The target was a winged helix-turn-helix transcriptional regulator from Micromonosporaceae: MHSFQRVYDAVRLCGHRWSLEILTALQQGQPMRFTDLLHTISPAPSSKSLNEALRRLQEHGLVGHVEGTEGSRYALTEAGEELLPVLMSFLADLGQWLDTYGDETSQPSANNRTRP

The starting binder was a 126-residue nanobody (VHH): QVQLQESGGGLVQAGGSLRLSCAASGGTSRIYAMAWFRQAPGKAREFAAGILKRSDWTDYEDSVKGRFTISRDNAKNTMYLQMNSLKPEDTAVYYCAAKVSGDVTLRFTEDNFDYWGKGTQVTVSS

Predicted structure:
């Protein structure tokens, strides 16, 4: 890791509302129209929020366009395609860590999942 | 440097089928999309079918929809065009083309594609 500022910017981008949902929807390998994304994401974003999130992802080079015979669609760029597996693996490992330690790094007798 | 080699062209009767292949080599990890273009005698080279390297999304020119199916095998770096219900007007030289990464916009137009094969002749007799 060469610069923490770049990493902080990437984490902040991925942590914006709708970023993960958009990247995951587009990971399925299908370019999607704006309305397809609105209907795939649950809970549904407002049109304004979705547009703002797509703009941010495009500005950072993770989302692009495919202009086919039936119109334009959003798709992951090569950068987006390569980022998403790394990110999802990290989030899965973090989730497991949180399941074990998320409210305390040492608790002698308690487990969050079984509290009465 | 991407290199493209078409194969599978030939003579076929109207109503018949033919499968074209395009093998890609060199720099293939940079390929974002591939397409088939065709040039009929006396006409400009036109888009026929396109496919993304990293998804199953495809696009077709109206005149071939429902008859042609584009596909790929990424392990072999090969794109295919299954051509069914062939008509005499499908007679053309078919070219394989590739677009490499570096743009956020893809268009299935001749000028948007970076690498081209030499073409394979398809002739459909009545």
């Amino acid at each position: 890791m060469h610069s923490f500022q770049r990493v902080y910017d990437a984490v902040r981008l991925c942590g914006h509302r709708w970023s993960l949902e958009i990247l995951t929807a587009l990971q399925q390998g299908q370019p999607m129209r704006f309305t397809d994304l609105l209907h795939t994401i649950s809970p549904a974003p407002s049109s304004k929020s979705l547009n703002e999130a797509l703009r941010r992802l495009q500005e950072h080079g993770l989302v692009g366009h495919v202009e086919g015979t039936e119109g334009s669609r959003y798709a992951l760029t090569e950068a987006g395609e390569e980022l998403l597996p790394v990110l999802m693996s990290f989030l899965a490992d973090l989730g497991q860590w949180l399941d074990t330690y998320g409210d305390e790094t040492s608790q002698p007798s308690a487990n969050n999942r079984t509290r009465p | 440097q991407v290199q493209l080699q078409e194969s599978g062209g030939g003579l076929v009767q109207a109503g018949g089928s033919l499968r074209l292949s395009c093998a890609a080599s060199g720099g293939t990890s940079r390929i974002y999309a591939m397409a088939w273009f065709r040039q009929a005698p006396g006409k400009a080279r036109e888009f026929a079918a396109g496919i993304l390297k990293r998804s199953d999304w495809t696009d077709y020119e109206d005149s071939v929809k429902g008859r042609f199916t584009i596909s790929r095998d990424n392990a072999k770096n090969t794109m295919y065009l299954q051509m069914n219900s062939l008509k005499p007007e499908d007679t053309a030289v078919y070219y394989c083309a590739a677009k490499v990464s570096g743009d956020v916009t893809l268009r299935f137009t001749e000028d948007n594609f970076d690498y081209w094969g030499k073409g394979t002749q398809v002739t459909v007799s009545s």

Residues are numbered sequentially along each chain, not by an antibody scheme. All structures and outcomes here were computed predictions, with nothing measured at the bench.

The site centered on a target strand, H65 to E67, flanked by loops carrying G29 to P31 and G68 to E70, and by a helix with acidic E78, E81 and E82. The binder's CDR3 lay along the strand, making backbone hydrogen bonds through V104 and L106 and a salt bridge through R107. In CDR2, L52 and W57 covered target P31 and V66, while R54 reached the helix. Each step mutated the current lead, the best design up to that point.

## Step 1: D59G

D59G, in CDR2, scored far below the starting design. The aspartate had rested against target G68 and T69, hydrogen bonding to both the backbone and side chain of T69. With glycine, the binder could no longer be placed confidently, which suggests that D59 helped anchor it to this loop. D59 was retained.

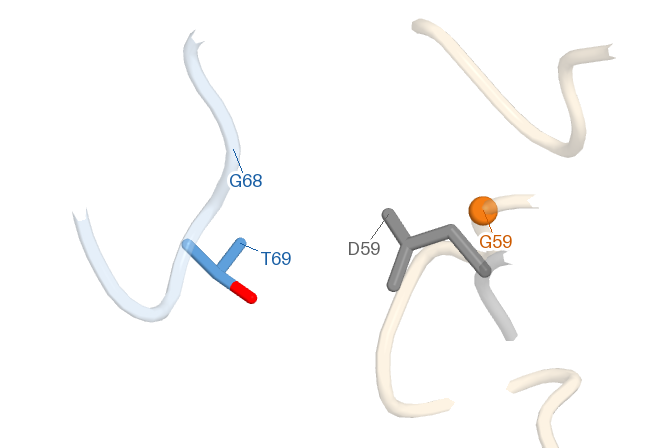
Binder mutation D59G beside target G68 and T69, with the old side chain in gray, the new in orange and target residues in blue. Only one of the repeated predictions is pictured each time, with dashes for its possible hydrogen bonds; the text counts only contacts that most of the models share.

## Step 2: L52F, S55P, V104T

Combining L52F and S55P in CDR2 with V104T in CDR3 put the variant far below the starting design. L52 had contacted target P31 and V66, while S55 and V104 had hydrogen bonded to the target backbone at G29 and H65, respectively. No reliable pose remained. A bulky ring or a rigid proline may have disturbed CDR2, but neither was tested alone.

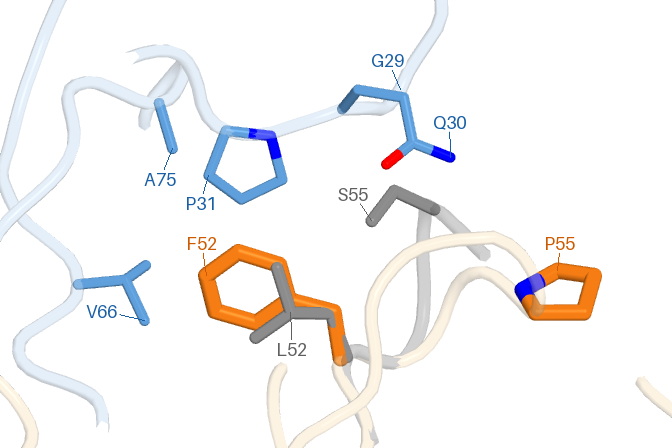
L52F and S55P, laid onto the earlier pose, near target G29, P31 and V66.

## Step 3: G102N

G102N, in CDR3, scored above the starting design and became the current lead. Glycine had made no steady contact, and asparagine only grazed target E78. Elsewhere, binder R30 and R54 gained salt bridges to target E78 and E81, respectively, and the backbone of binder Y60 bonded to target T69. The benefit may have been indirect, with a less flexible loop settling the whole interface.

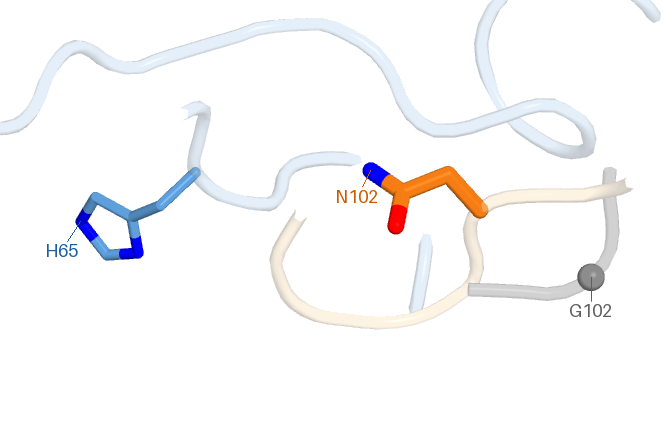
G102N near target H65, with the old binder laid onto the new pose.

## Step 4: S55Y, W57V

The CDR2 pair S55Y and W57V scored far below the current lead and was dropped. S55 had bonded to the backbone of target G29, and W57 had spread across P31, V66 and R73. The variant had no dependable placement. Valine may have covered too little of that patch, or tyrosine may have crowded the loop.

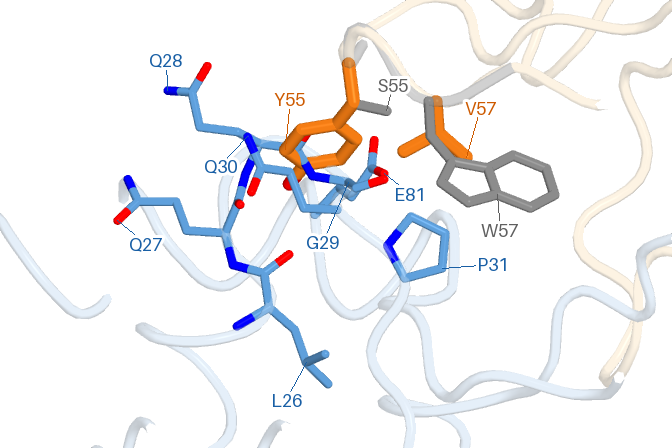
S55Y and W57V, laid onto the earlier pose, near target Q28 to P31.

## Step 5: S55G, W57F, S101T

Together, S55G, W57F and S101T scored below the current lead. F57 still lay against target P31, V66 and R73. However, G55 lost the hydrogen bond to target G29 and only brushed that loop, and T101 in CDR3 lost a faint contact with target E78. These losses could explain the drop, though the mutations were not separated. None was kept.

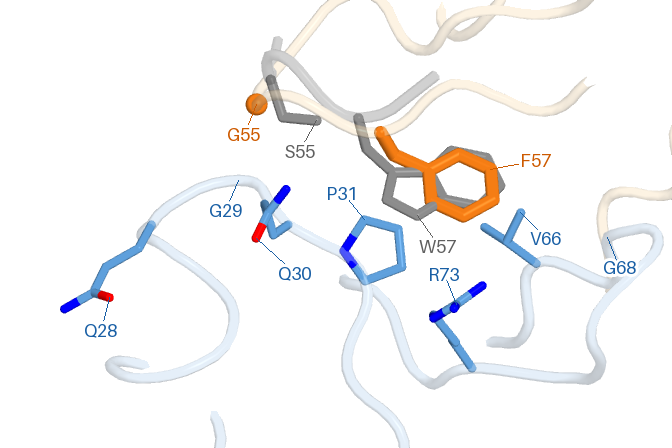
W57F and S55G with target G29, P31, V66 and R73.

## Step 6: R54T, W57L, L106F

A variant carrying R54T, W57L and L106F fell far below the current lead. R54 had formed a salt bridge with target E81, W57 had covered the patch around P31, and L106 had leaned on target V66. The model now found no convincing arrangement. The lost charge, the lost aromatic surface or the added bulk could each have contributed.

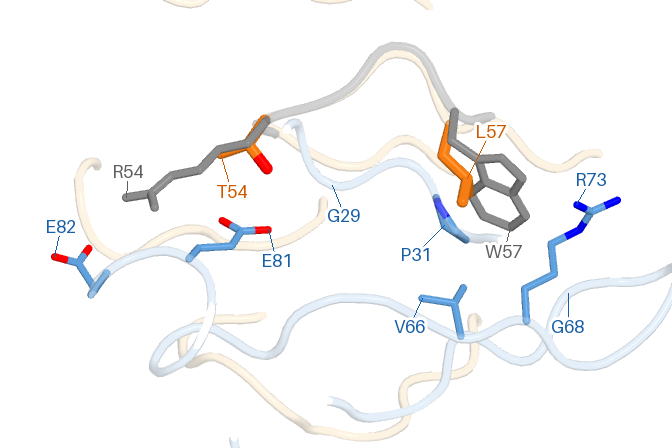
W57L and R54T, laid onto the earlier pose, near target P31, V66, R73 and E81.

## Step 7: R30K

R30K, in CDR1, scored about level with the current lead and was not adopted. Arginine had made a salt bridge with target E78, whereas lysine made no lasting contact. That bridge therefore seemed to contribute little in this design.

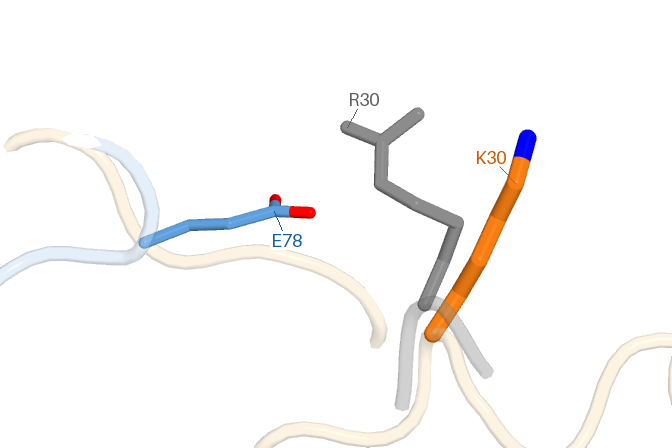
R30K beside target E78.

## Step 8: W57Y, V104G, L106V

With W57Y, V104G and L106V, the design scored above the current lead and replaced it. Y57 kept the contacts with target P31, V66 and R73. G104 and V106 preserved the backbone bonds to the target strand, and V106 still touched V66.

Binder Y32 traded a hydrogen bond to the backbone of target L76 for contact with V66. Binder S101 and N102 settled against target E78 and T77, while R54 lost its close packing with E81. Smaller side chains may have allowed a better fit, but no single mutation could be credited.

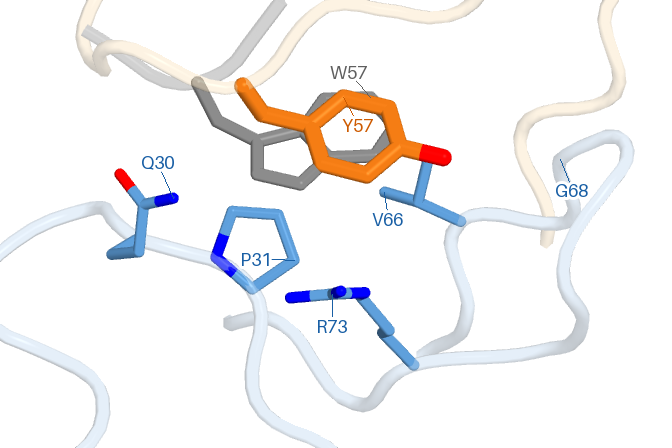
W57Y with target P31, V66 and R73.

## Step 9: N102D, V106I

N102D with V106I scored below the current lead, so neither was kept. I106 made the same strand contacts as valine. D102 still touched target T77 but brought a negative charge close to E78, and binder R30 and S101 lost their contacts with that glutamate. Charge repulsion was a plausible cause, although isoleucine may have contributed.

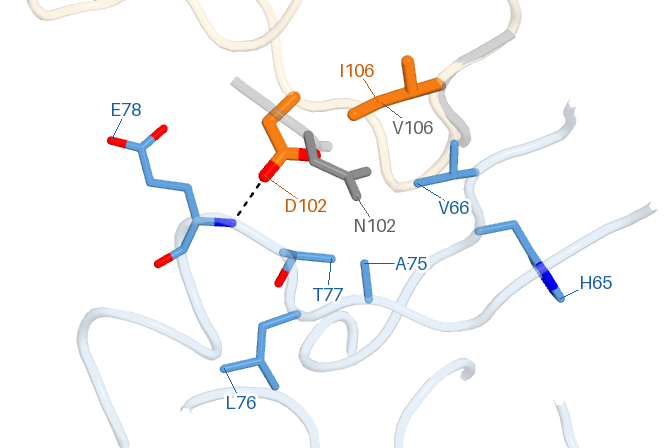
N102D and V106I with target H65, V66, T77 and E78.

## Step 10: G104D

On its own, G104D scored below the current lead. The backbone bond to target H65 survived, but binder N102 lost its backbone bond to target E78. Binder Y32 moved from target V66 back to L76, and T105 gained contact with H65. Accommodating aspartate may have shifted the loop unfavorably, and glycine stayed.

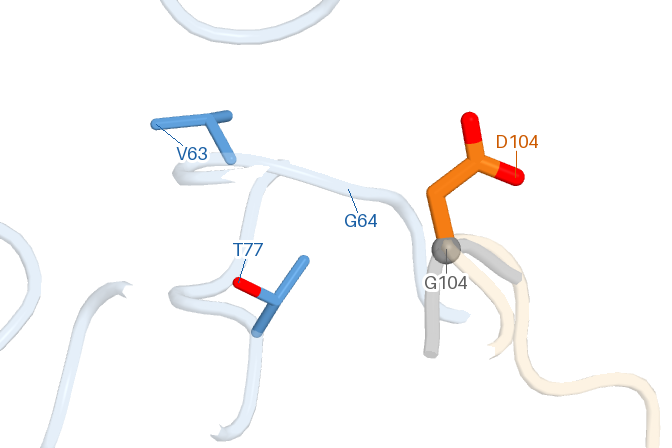
G104D near target V63, G64 and T77.

## Step 11: S55N, V106Y

Pairing S55N with V106Y left the design far below the current lead. S55 had sat against target G29 and Q30, and V106 had paired with the strand at H65 and E67. The complex could no longer be modelled with confidence. As in step 6, an aromatic ring at 106 may have been too bulky, though both variants carried other mutations.

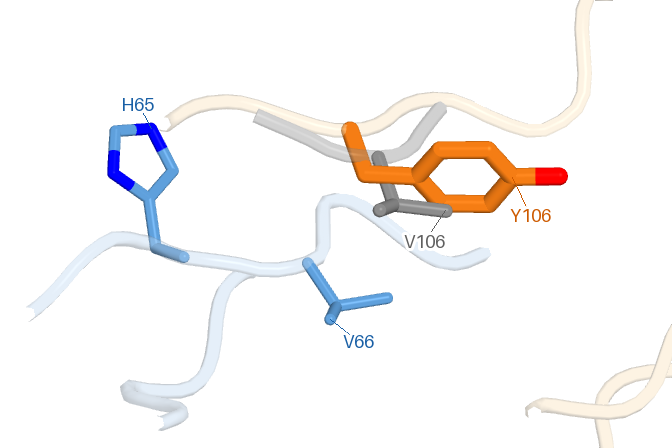
V106Y beside target H65 and V66.

## Step 12: N102F, T105M, V106T

The CDR3 mutations N102F, T105M and V106T scored below the current lead and were discarded. F102 spread over target T77, E78 and A79 but lacked the backbone bond to E78. M105 reached target H65 as well as E67, T106 kept the strand contacts, and binder S101 lost touch with E78. The broader packing apparently did not make up for what was lost.

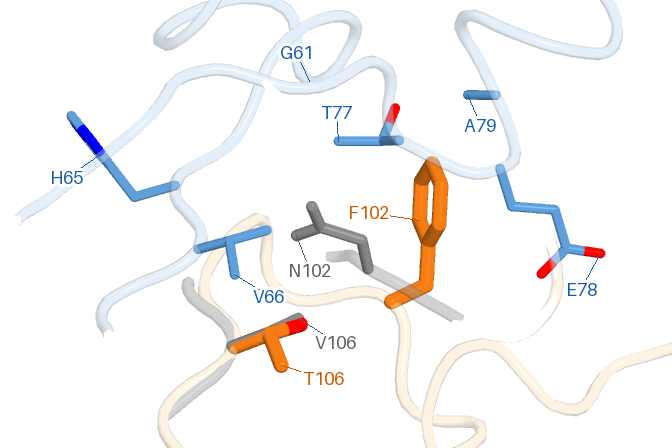
N102F and V106T near target V66, T77 and E78, with the old binder laid onto the new pose.

## Step 13: G104H, T105L

G104H plus T105L scored far below the current lead. Both positions kept their contacts, with H104 adding target T77 and L105 adding H65. Elsewhere, binder L52 shifted from target P31 to V66, R54 gained a salt bridge to E78, and Y32 and S101 lost their packing. The contacts did not readily explain so large a drop, though bulk at 104 may have strained the fit.

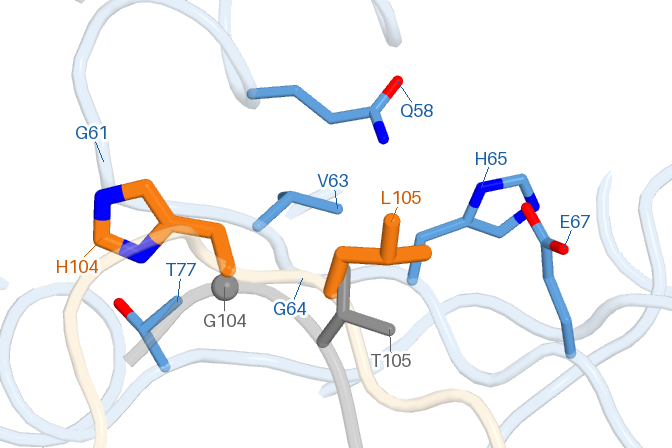
G104H and T105L with target H65, E67 and T77.

## Step 14: V100P, S101R

V100P and S101R, both in CDR3, scored above the current lead and were carried forward. R101 kept serine's contact with target E78 and added a salt bridge to it, while binder R30 gained one to target E82. Position 100 had no steady contact before or after. Positive charge probably suited the acidic helix, and proline may have stiffened the loop, but their effects were not isolated.

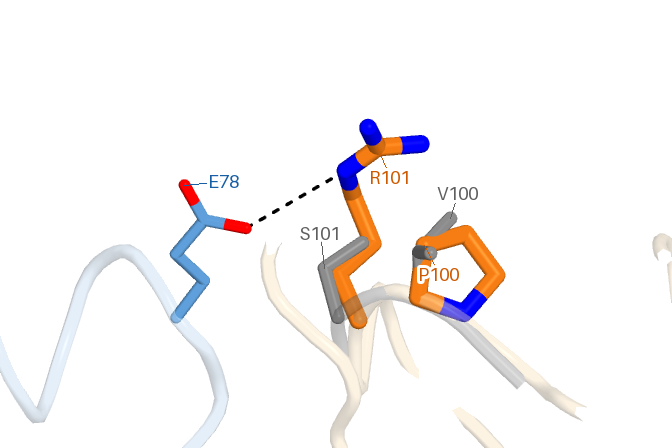
S101R and V100P near target E78.

## Step 15: N102A

N102A scored far below the current lead, so asparagine stayed. Alanine kept the backbone bond to target E78 but lost contact with T77, and binder R101 no longer nestled against E78. The asparagine side chain thus appeared to help seat this part of CDR3 at the helix.

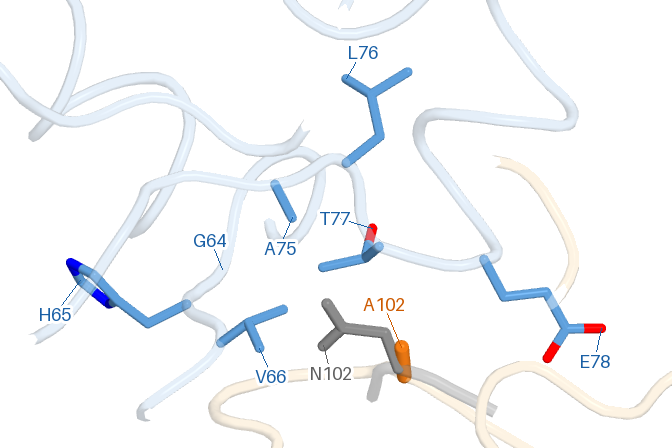
N102A near target L76, T77 and E78.

## The resulting design

The best design came from step 14 and carried W57Y, V100P, S101R, G102N, V104G and L106V. It scored far above the start, with a moderately confident predicted interface.

Its sequence was: QVQLQESGGGLVQAGGSLRLSCAASGGTSRIYAMAWFRQAPGKAREFAAGILKRSDYTDYEDSVKGRFTISRDNAKNTMYLQMNSLKPEDTAVYYCAAKPRNDGTVRFTEDNFDYWGKGTQVTVSS

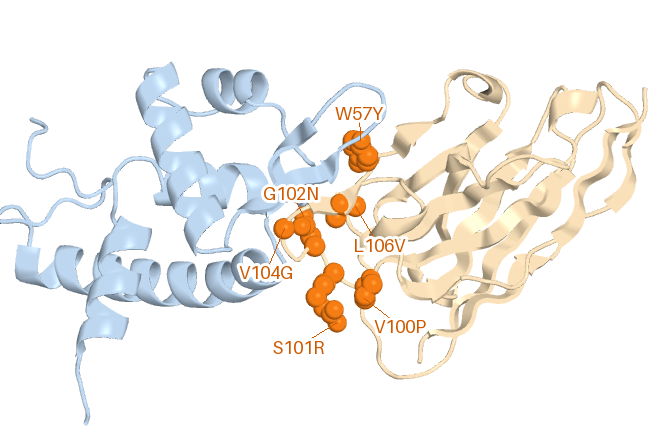
The whole final complex, with the target in pale blue, the binder in pale orange and side chains that differ from the start as orange spheres.

## What the predictions favored

Along the target's H65 to E67 strand, the predictions favored backbone pairing through binder positions 104 and 106, with glycine and valine in the best design and R107 bridging to E67. At the acidic helix, they favored arginines at binder 54 and 101 and a neutral, polar asparagine at 102. R30 seemed to matter less.

In CDR2, they favored D59 for hydrogen bonding to target T69, and an aromatic residue at 57, tyrosine in the best design, over P31, V66 and R73. L52 and the small, polar S55 completed the contact with the neighboring target loop.

Single mutations argued against glycine at binder 59, alanine at 102 and aspartate at 104. Combined mutations argued more tentatively against replacing S55 and against aliphatic residues at 57, negative charge at 102, bulk at 104 and aromatic rings at 106.